Target, a PemK/MazF family toxin from Euzebyales (possibly a single domain of it): MVSRGEIHWHEVEEAGRRPVLVLTADALAPVLRRVLVAGLTTTVRGVDTEVAVGSDDGLPRDGAVNLLDVRGVPAALLVERLAVLRPDRMRAVWTRWRSPPDADR

Starting binder, a nanobody: QVQLQESGGGLVQAGGSLRLSCAASGNTSSIFEMGWYRQAPGKERELVASIFSDGSAFYADSVKGRFTISRDNAKNTVYLQMNSLKPEDTAVYYCAAGVVTIRGDEVTVPMGFDYWGQGTQVTVSS

Co-folded model of the target and the binder:
Amino acid sequence: MVSRGEIHWHEVEEAGRRPVLVLTADALAPVLRRVLVAGLTTTVRGVDTEVAVGSDDGLPRDGAVNLLDVRGVPAALLVERLAVLRPDRMRAVWTRWRSPPDADR
Amino acid sequence: QVQLQESGGGLVQAGGSLRLSCAASGNTSSIFEMGWYRQAPGKERELVASIFSDGSAFYADSVKGRFTISRDNAKNTVYLQMNSLKPEDTAVYYCAAGVVTIRGDEVTVPMGFDYWGQGTQVTVSS
């Protein structure tokens, strides 16, 4: 029972847990039972594939959503909600994620 | 592979309405998101709206309140209802689809959309 815009701890078996942003709770077929998430990082590079987040979003530290780290994870491994992004921040994530990279580069 | 076929473009007067359709065929079970982009002459292609398999949608600020994206899962078709059209909405509109890749227990999703339609012209006259 997770919703778009929530940040959760994602339990990674041998690595402990990592914060992830829920992009959609029901993006995949029911048999997969996976939630589409983007990873968060505190090692912010300031590049176009990152969206800054922090205490204004209810997080304990500043960081960024890493849009190169989008994947489907089992819903059962989203173990604790940390925060919910503001609507304007969530729109920025969607806009950046679905804007195609500049092909000329 | 997924193929996308757009239809519904045309010429319309300002204030009018059009409904675009995008039918998906091929390996459609892997599609998790479909969307619409547009490209006006001399401008960059821009994202207009997208809809996820669960029916939730996002809109660009420039079209919010005027455009509605919807999905018919039985027909693998996405629609863009465009109301209160303005001359600045004139563009080639492209359908796009994002797919999920599953390899064993690994599920990956690329940042951009994987498949694109050929485009359909929408022209809004004053």
């Amino acid at each position: 029972m997770v919703s778009r815009g929530e940040i959760h701890w994602h339990e990674v078996e041998e690595a402990g847990r990592r914060p992830v942003l829920v992009l959609t709770a029901d993006a995949l077929a029911p048999v997969l039972r996976r939630v589409l998430v983007a990873g968060l990082t505190t090692t912010v590079r300031g590049v176009d594939t990152e969206v800054a987040v922090g205490s204004d979003d209810g997080l304990p530290r500043d960081g960024a959503v890493n849009l190169l780290d989008v994947r489907g994870v089992p819903a059962a491994l989203l173990v604790e909600r940390l925060a919910v992004l503001r609507p304007d921040r969530m729109r920025a994530v969607w806009t950046r994620w679905r804007s195609p990279p500049d092909a000329d580069r | 592979q997924v193929q996308l076929q757009e239809s519904g473009g045309g010429l319309v007067q300002a204030g009018g309405s059009l409904r675009l359709s995008c039918a998906a065929s091929g390996n459609t079970s892997s599609i998790f998101e479909m969307g619409w982009y547009r490209q006006a002459p001399g401008k960059e292609r821009e994202l207009v709206a997208s809809i996820f398999s669960d029916g939730s949608a996002f809109y660009a600020d420039s079209v919010k309140g005027r455009f509605t994206i919807s999905r018919d899962n039985a027909k693998n078709t996405v629609y863009l209802q465009m109301n209160s059209l303005k001359p600045e909405d004139t563009a080639v509109y492209y359908c796009a689809a994002g797919v999920v890749t599953i390899r064993g227990d690994e599920v990956t999703v690329p940042m951009g959309f994987d498949y694109w339609g050929q485009g359909t012209q929408v022209t809004v006259s004053s």

The site took in the target's helix around W94, W97 and R98, strand residues R34, L36, V70 and G72, and loops carrying R4, T24 and L28. Numbering is sequential along each chain, with no antibody scheme. Replaced residues are always the binder's, and those they touch are the target's. Every structure and binding effect here was predicted, not measured. The baseline means the best design so far, initially the starting nanobody.

Trial 1 was F52P+S53G+G112S. In CDR2, F52 had packed against T24 and W97 while S53 grazed D26; in CDR3, G112 grazed W97 and R98. The variant was predicted to underperform the baseline. It had no reliable pose, so losing the aromatic ring was only a plausible cause.

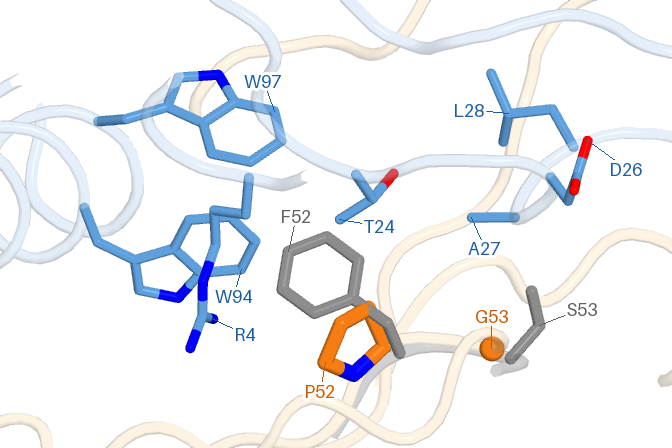
F52P+S53G near target T24, D26 and W97, with old side chains gray, new ones orange and target residues blue. The close-ups each come from a single predicted structure, whose polar contacts are dashed; only those that persist from model to model count as bonds in the text.

Trial 2 was F52W+S56T+V109M. Besides F52, this changed CDR2's S56, hydrogen-bonded to R4, and CDR3's V109, which sat against L36, V70 and W97. The computed result was a loss. No dependable pose emerged; each side chain grew, so crowding was possible.

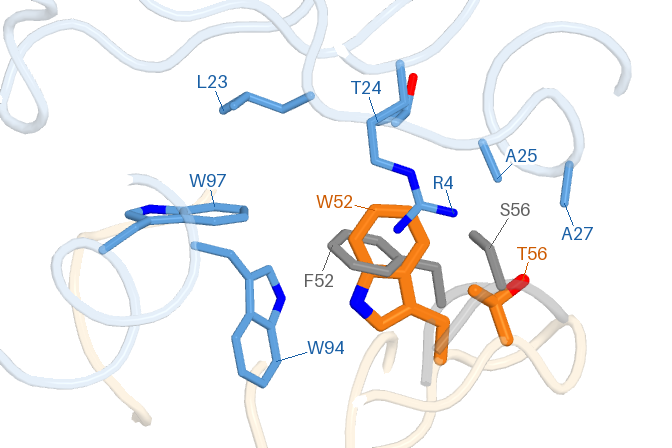
F52W+S56T near target R4, T24 and W97.

Trial 3 was S50T+I102W+F113S. CDR2's S50 had hydrogen-bonded to W94, while CDR3's I102 and F113 leaned on L32 and R98 respectively. Predicted binding went down. The binder could not be placed confidently, leaving the cause open.

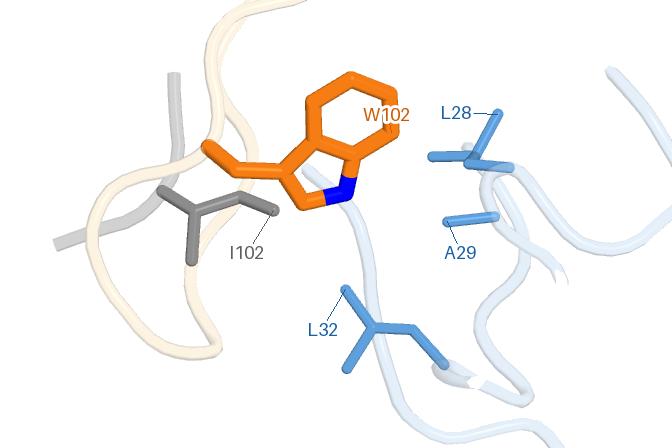
I102W near target L28, A29 and L32.

Trial 4, Y59F+V107H+F113D, changed CDR2's Y59, which brushed R91 and W94, CDR3's V107, packed against R34 and G72, and F113 again. By the model's reckoning, this was a weaker binder. The pose was uncertain, though aspartate beside R98 evidently did not rescue the combination.

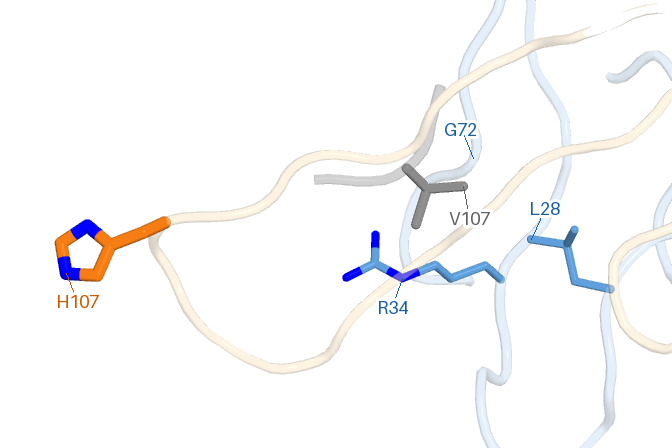
V107H, laid onto the earlier pose, near target L28, R34 and G72.

Trial 5, Y59V+I102W+F113W, revisited the residues facing R91 and W94, L32, and R98. The variant was predicted to engage the target less tightly. Again there was no trustworthy pose to explain why.

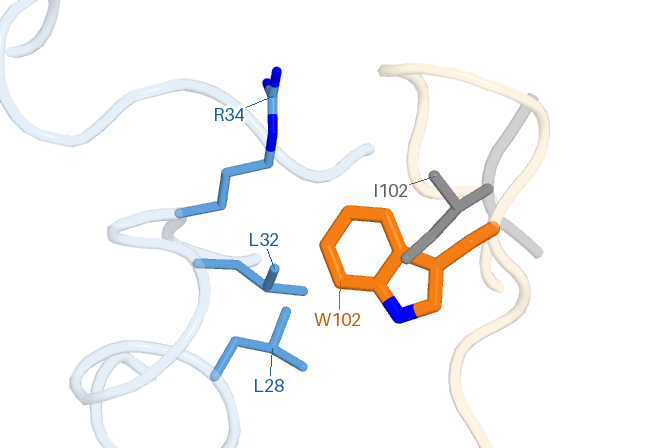
I102W near target L28, L32 and R34.

Trial 6, F52Y+S56D+V100E, altered the contacts with T24, W97 and R4, plus CDR3's V100, which rested on L28. With these replacements, the binder was expected to bind worse. Its placement was unresolved, but a charge against leucine may have been unfavorable.

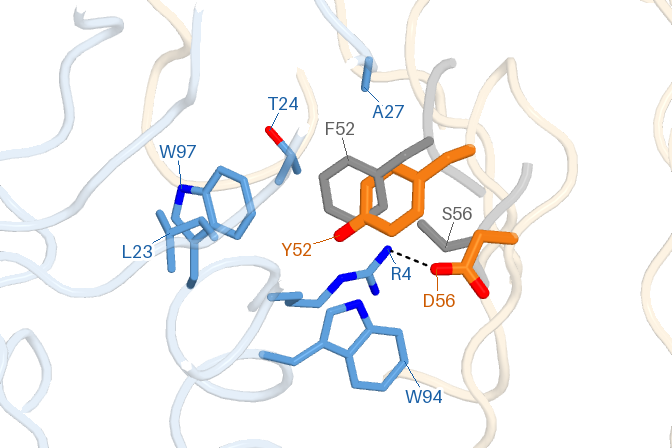
F52Y+S56D near target R4, T24 and W97.

Trial 7 was S50G+S56Y+V109I. The serines had hydrogen-bonded to W94 and R4, and V109 had filled the L36, V70 and W97 patch. The variant fell short of the baseline in the prediction. It lacked a credible pose, and losing both serine hydroxyls was just one candidate explanation.

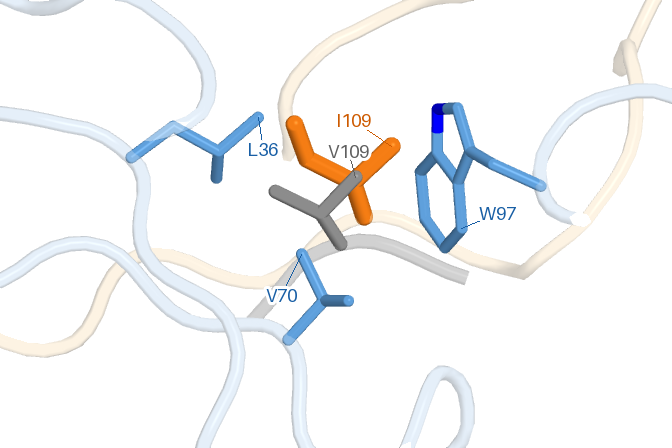
V109I near target L36, V70 and W97.

Trial 8 was V100F+P110R+F113W, all in CDR3. V100 had touched L28, F113 had touched R98, and P110 had skimmed W97 and R98. The computed result was a gain, and this became the baseline. F100 and W113 kept the same partners with larger rings, while R110 came within reach of acidic D104. Elsewhere, binder F32 picked up L28, E33 hydrogen-bonded to W97, and R45 met P101. More packing and complementary charge probably helped, though no replacement could be credited alone.

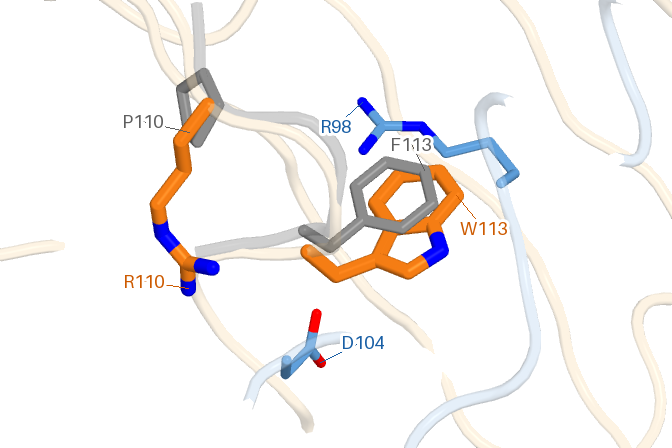
P110R+F113W near target R98 and D104.

Trial 9 was F52H+D105V+W113F. F52 now lay against R4 and T24, CDR3's D105 made a backbone hydrogen bond to R34, and W113 covered R98. Predicted binding dropped sharply. With no convincing pose, the cause could not be located.

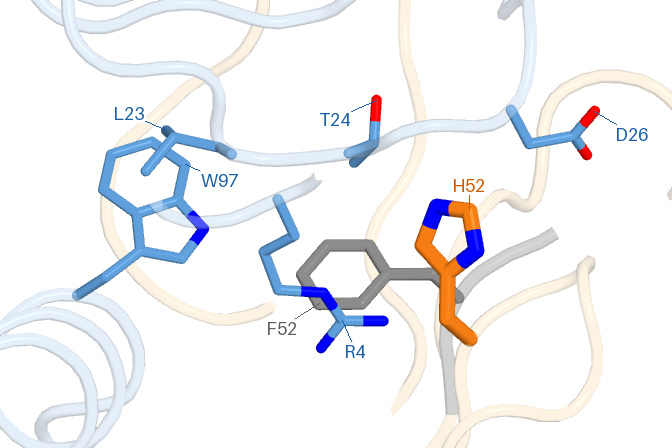
F52H near target R4, T24 and W97.

Trial 10 was F32K+F100L+G112Q. CDR1's F32 had nestled against L28, L36 and W97, F100 against L28, and G112's backbone had bonded to R98. The model rated this a much weaker binder. No pose was reliable, but lysine seemed a poor match for that hydrophobic patch.

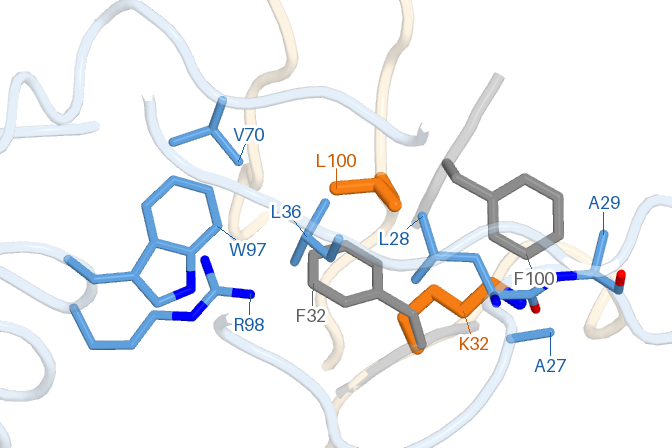
F32K+F100L, laid onto the earlier pose, near target L28, L36 and W97.

Trial 11 was S56G alone, at a serine that by now only brushed R4. The variant was predicted to engage the target more tightly and became the baseline. Glycine also only brushed R4, but binder F58 regained packing against M90. The contacts explained little; glycine's backbone freedom may have let CDR2 settle better.

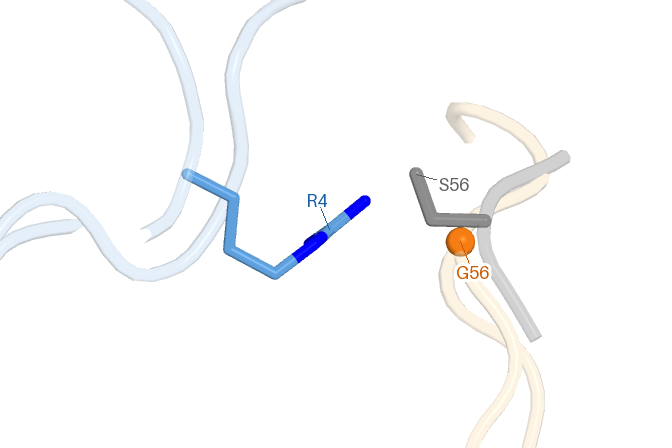
S56G near target R4.

Trial 12 was D54T alone. This CDR2 aspartate had formed a salt bridge with R4 and a hydrogen bond to A25's backbone. With threonine there, the binder was expected to bind far worse. T54 bonded to and packed against D26 instead, while binder F32 and E33 lost contacts with W97. Some packing appeared elsewhere, but apparently nothing made up for the carboxylate paired with R4.

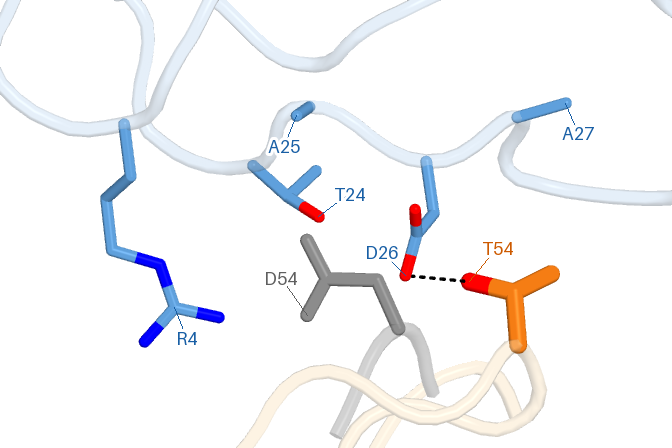
D54T near target R4, A25 and D26.

Trial 13 was S53E+Y59Q+F100Q. S53 had bonded to A27's backbone, Y59's backbone to R91, and F100 had packed on L28. The variant underperformed the baseline in the model. Q59 preserved the backbone bond, but E53 and Q100 only grazed their partners, suggesting the loss lay with those weakened contacts.

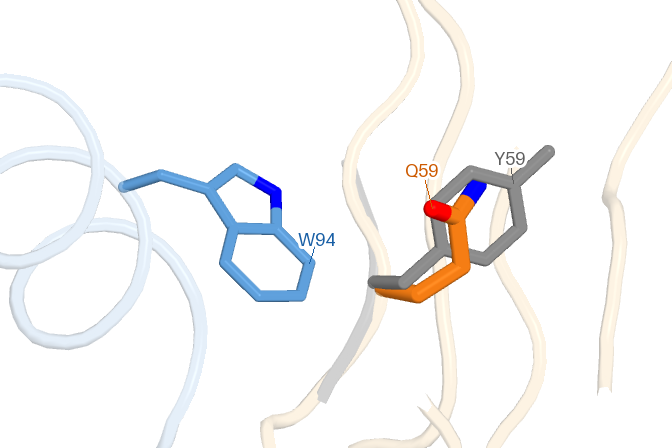
Y59Q near target W94.

Trial 14 was G56A+F58K+M111S. G56 had skimmed R4, and CDR2's F58 had packed against R4, M90, R91 and W94. CDR3's M111 had reached T49, L67, W97 and A103, with a backbone bond to R98. The computed result was a large loss. A56 still skimmed R4. K58 bonded to the backbone of W94 and W97 but packed only on W94, and S111 retained only W97. New hydrogen bonds seemingly could not replace broad nonpolar packing.

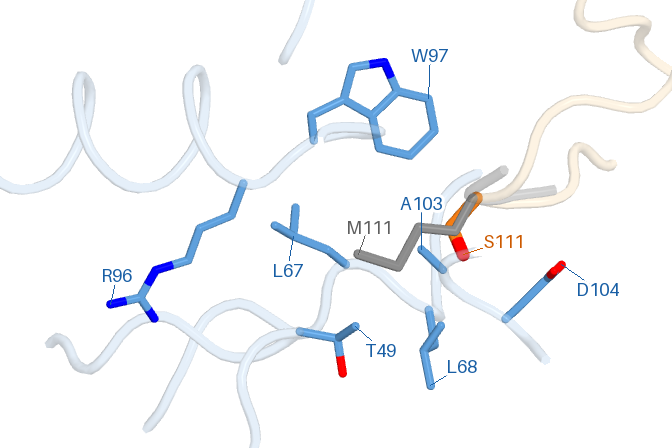
M111S near target T49, L67 and W97.

Trial 15 was S53M+R110Y+W113E. S53 had bonded to A27, R110 had a salt bridge with D104, and W113 lay on R98. Predicted binding fell steeply. The pose was indeterminate, though removing both the charge pair and the ring could have contributed.

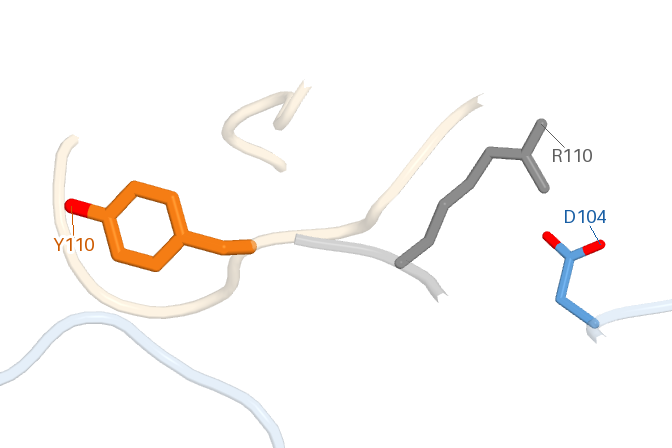
R110Y, laid onto the earlier pose, near target D104.

Trial 16 was F52W+F58Y+G112R. F52 had touched T24, F58 had spanned R4, M90, R91 and W94, and G112's backbone had bonded to R98. By the model's reckoning, this was a weaker binder, and its pose shifted. W52 reached R4, L23, T24 and W97, Y58 kept only R4 and W94, and R112 bonded to the backbone of W94 and W97. Binder E33 lost its hold on W97 and R98, so the added bulk may have displaced existing anchors.

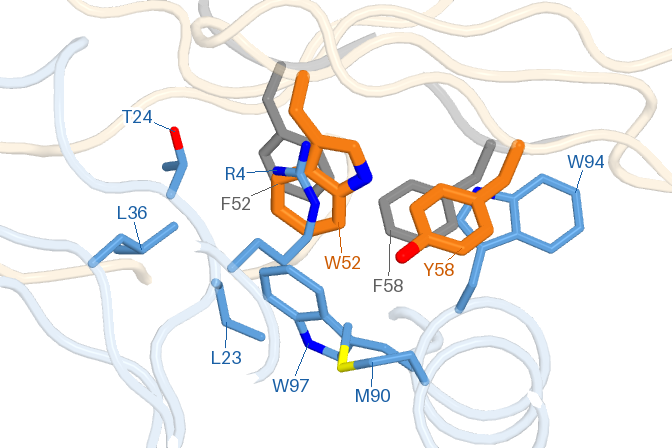
F52W+F58Y near target R4, T24, W94 and W97.

Trial 17 was S29F+G98S+V107I. CDR1's S29 had grazed L28, and CDR3's G98 had grazed the target's R98. V107 had packed against R34 and G72, pairing backbones with G72. The variant was predicted to bind more tightly and became the baseline. S98 hydrogen-bonded to R98, and I107 kept valine's contacts while extending to L28 and L32. F29 made no steady contact, so the other replacements were likelier contributors, though neither was tested alone.

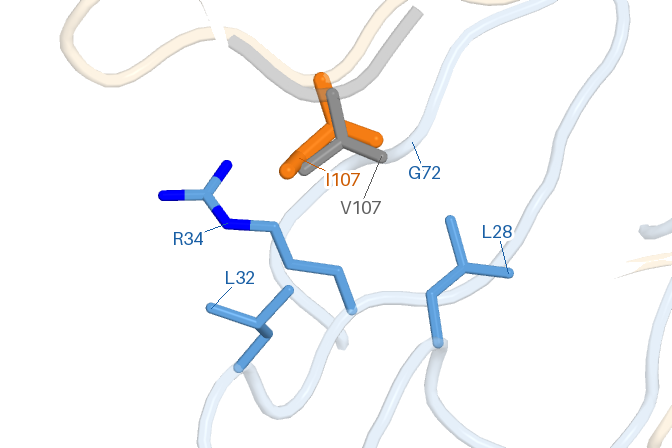
V107I near target L28, L32, R34 and G72.

Trial 18 was M111F+G112P+W113F. M111 had packed against T49, L67 and W97, both it and G112 had backbone bonds to R98, and W113 lay on R98. This variant was expected to bind far worse. F111 made no lasting contact, P112 merely packed on W97, and F113 stayed on R98. Binder Y37 and R45 also left P101. The rigid ring and proline probably disrupted the backbone's grip on R98.

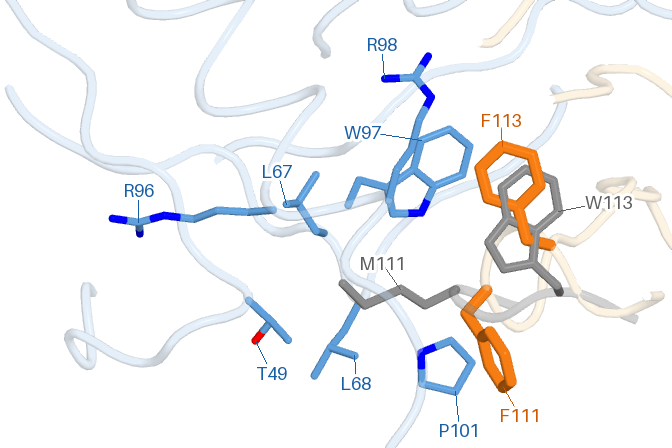
M111F+W113F near target L67, W97 and R98.

Trial 19 was F29Y+D105Q+G112M. F29 had no steady partner, while the backbones of D105 and G112 bonded to R34 and R98 respectively. The variant was predicted to underperform the baseline. Y29 remained unengaged and Q105 kept its bond, but M112 only grazed R98 and binder L47 left S99. Position 112 was the likeliest cause.

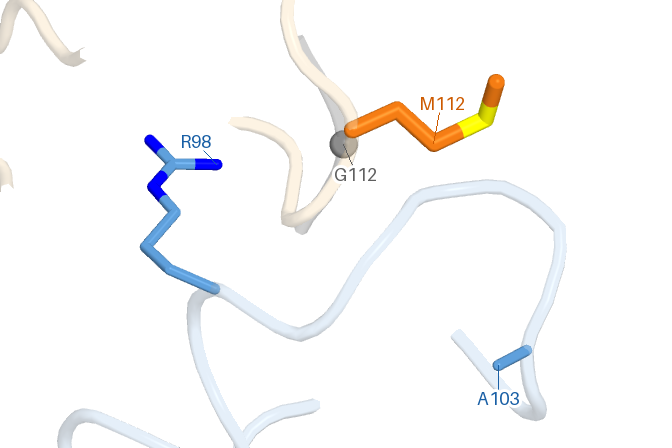
G112M near target R98 and A103.

The best design came from trial 17 and carried S29F+S56G+G98S+V100F+V107I+P110R+F113W. It had a confidently modelled interface and was predicted to bind far better than the start.

Final sequence: QVQLQESGGGLVQAGGSLRLSCAASGNTFSIFEMGWYRQAPGKERELVASIFSDGGAFYADSVKGRFTISRDNAKNTVYLQMNSLKPEDTAVYYCAASVFTIRGDEITVRMGWDYWGQGTQVTVSS

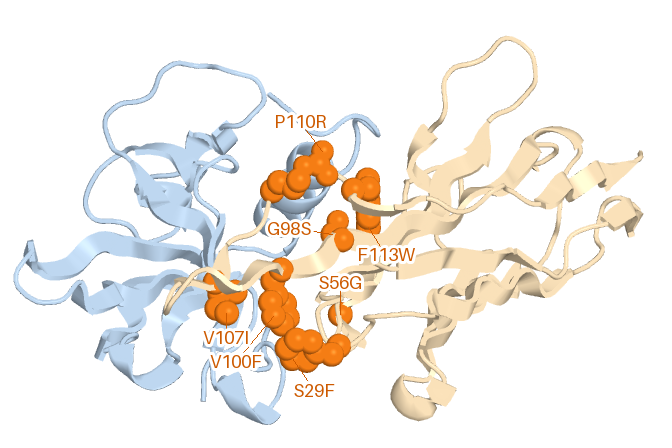
The final complex, with the target pale blue, the binder pale orange and side chains that differ from the start as orange spheres.

Overall, the predictions favored surrounding the target's R98 with binder E33's carboxylate, S98's hydroxyl, W113's ring and the backbones of M111 and G112. They favored hydrophobic side chains on the neighboring surface: binder F100, I102 and I107 around L28 and L32, F32 and V109 on L36, and flexible M111 against L67 and W97. In CDR2, they favored small S50 at W94, phenylalanine at 52 and 58, and glycine at 56. Complementary charges completed the modelled interface, with binder D54 facing R4, R110 facing D104 and framework D61 facing R91.

The clearest thing to avoid was losing the aspartate at 54, since that replacement was tested alone. Designs that replaced F52 or G112, or put polar side chains at hydrophobic positions 32, 58, 100 or 111, were also consistently predicted to bind worse. Those replacements always came with others, so the evidence against each was less direct.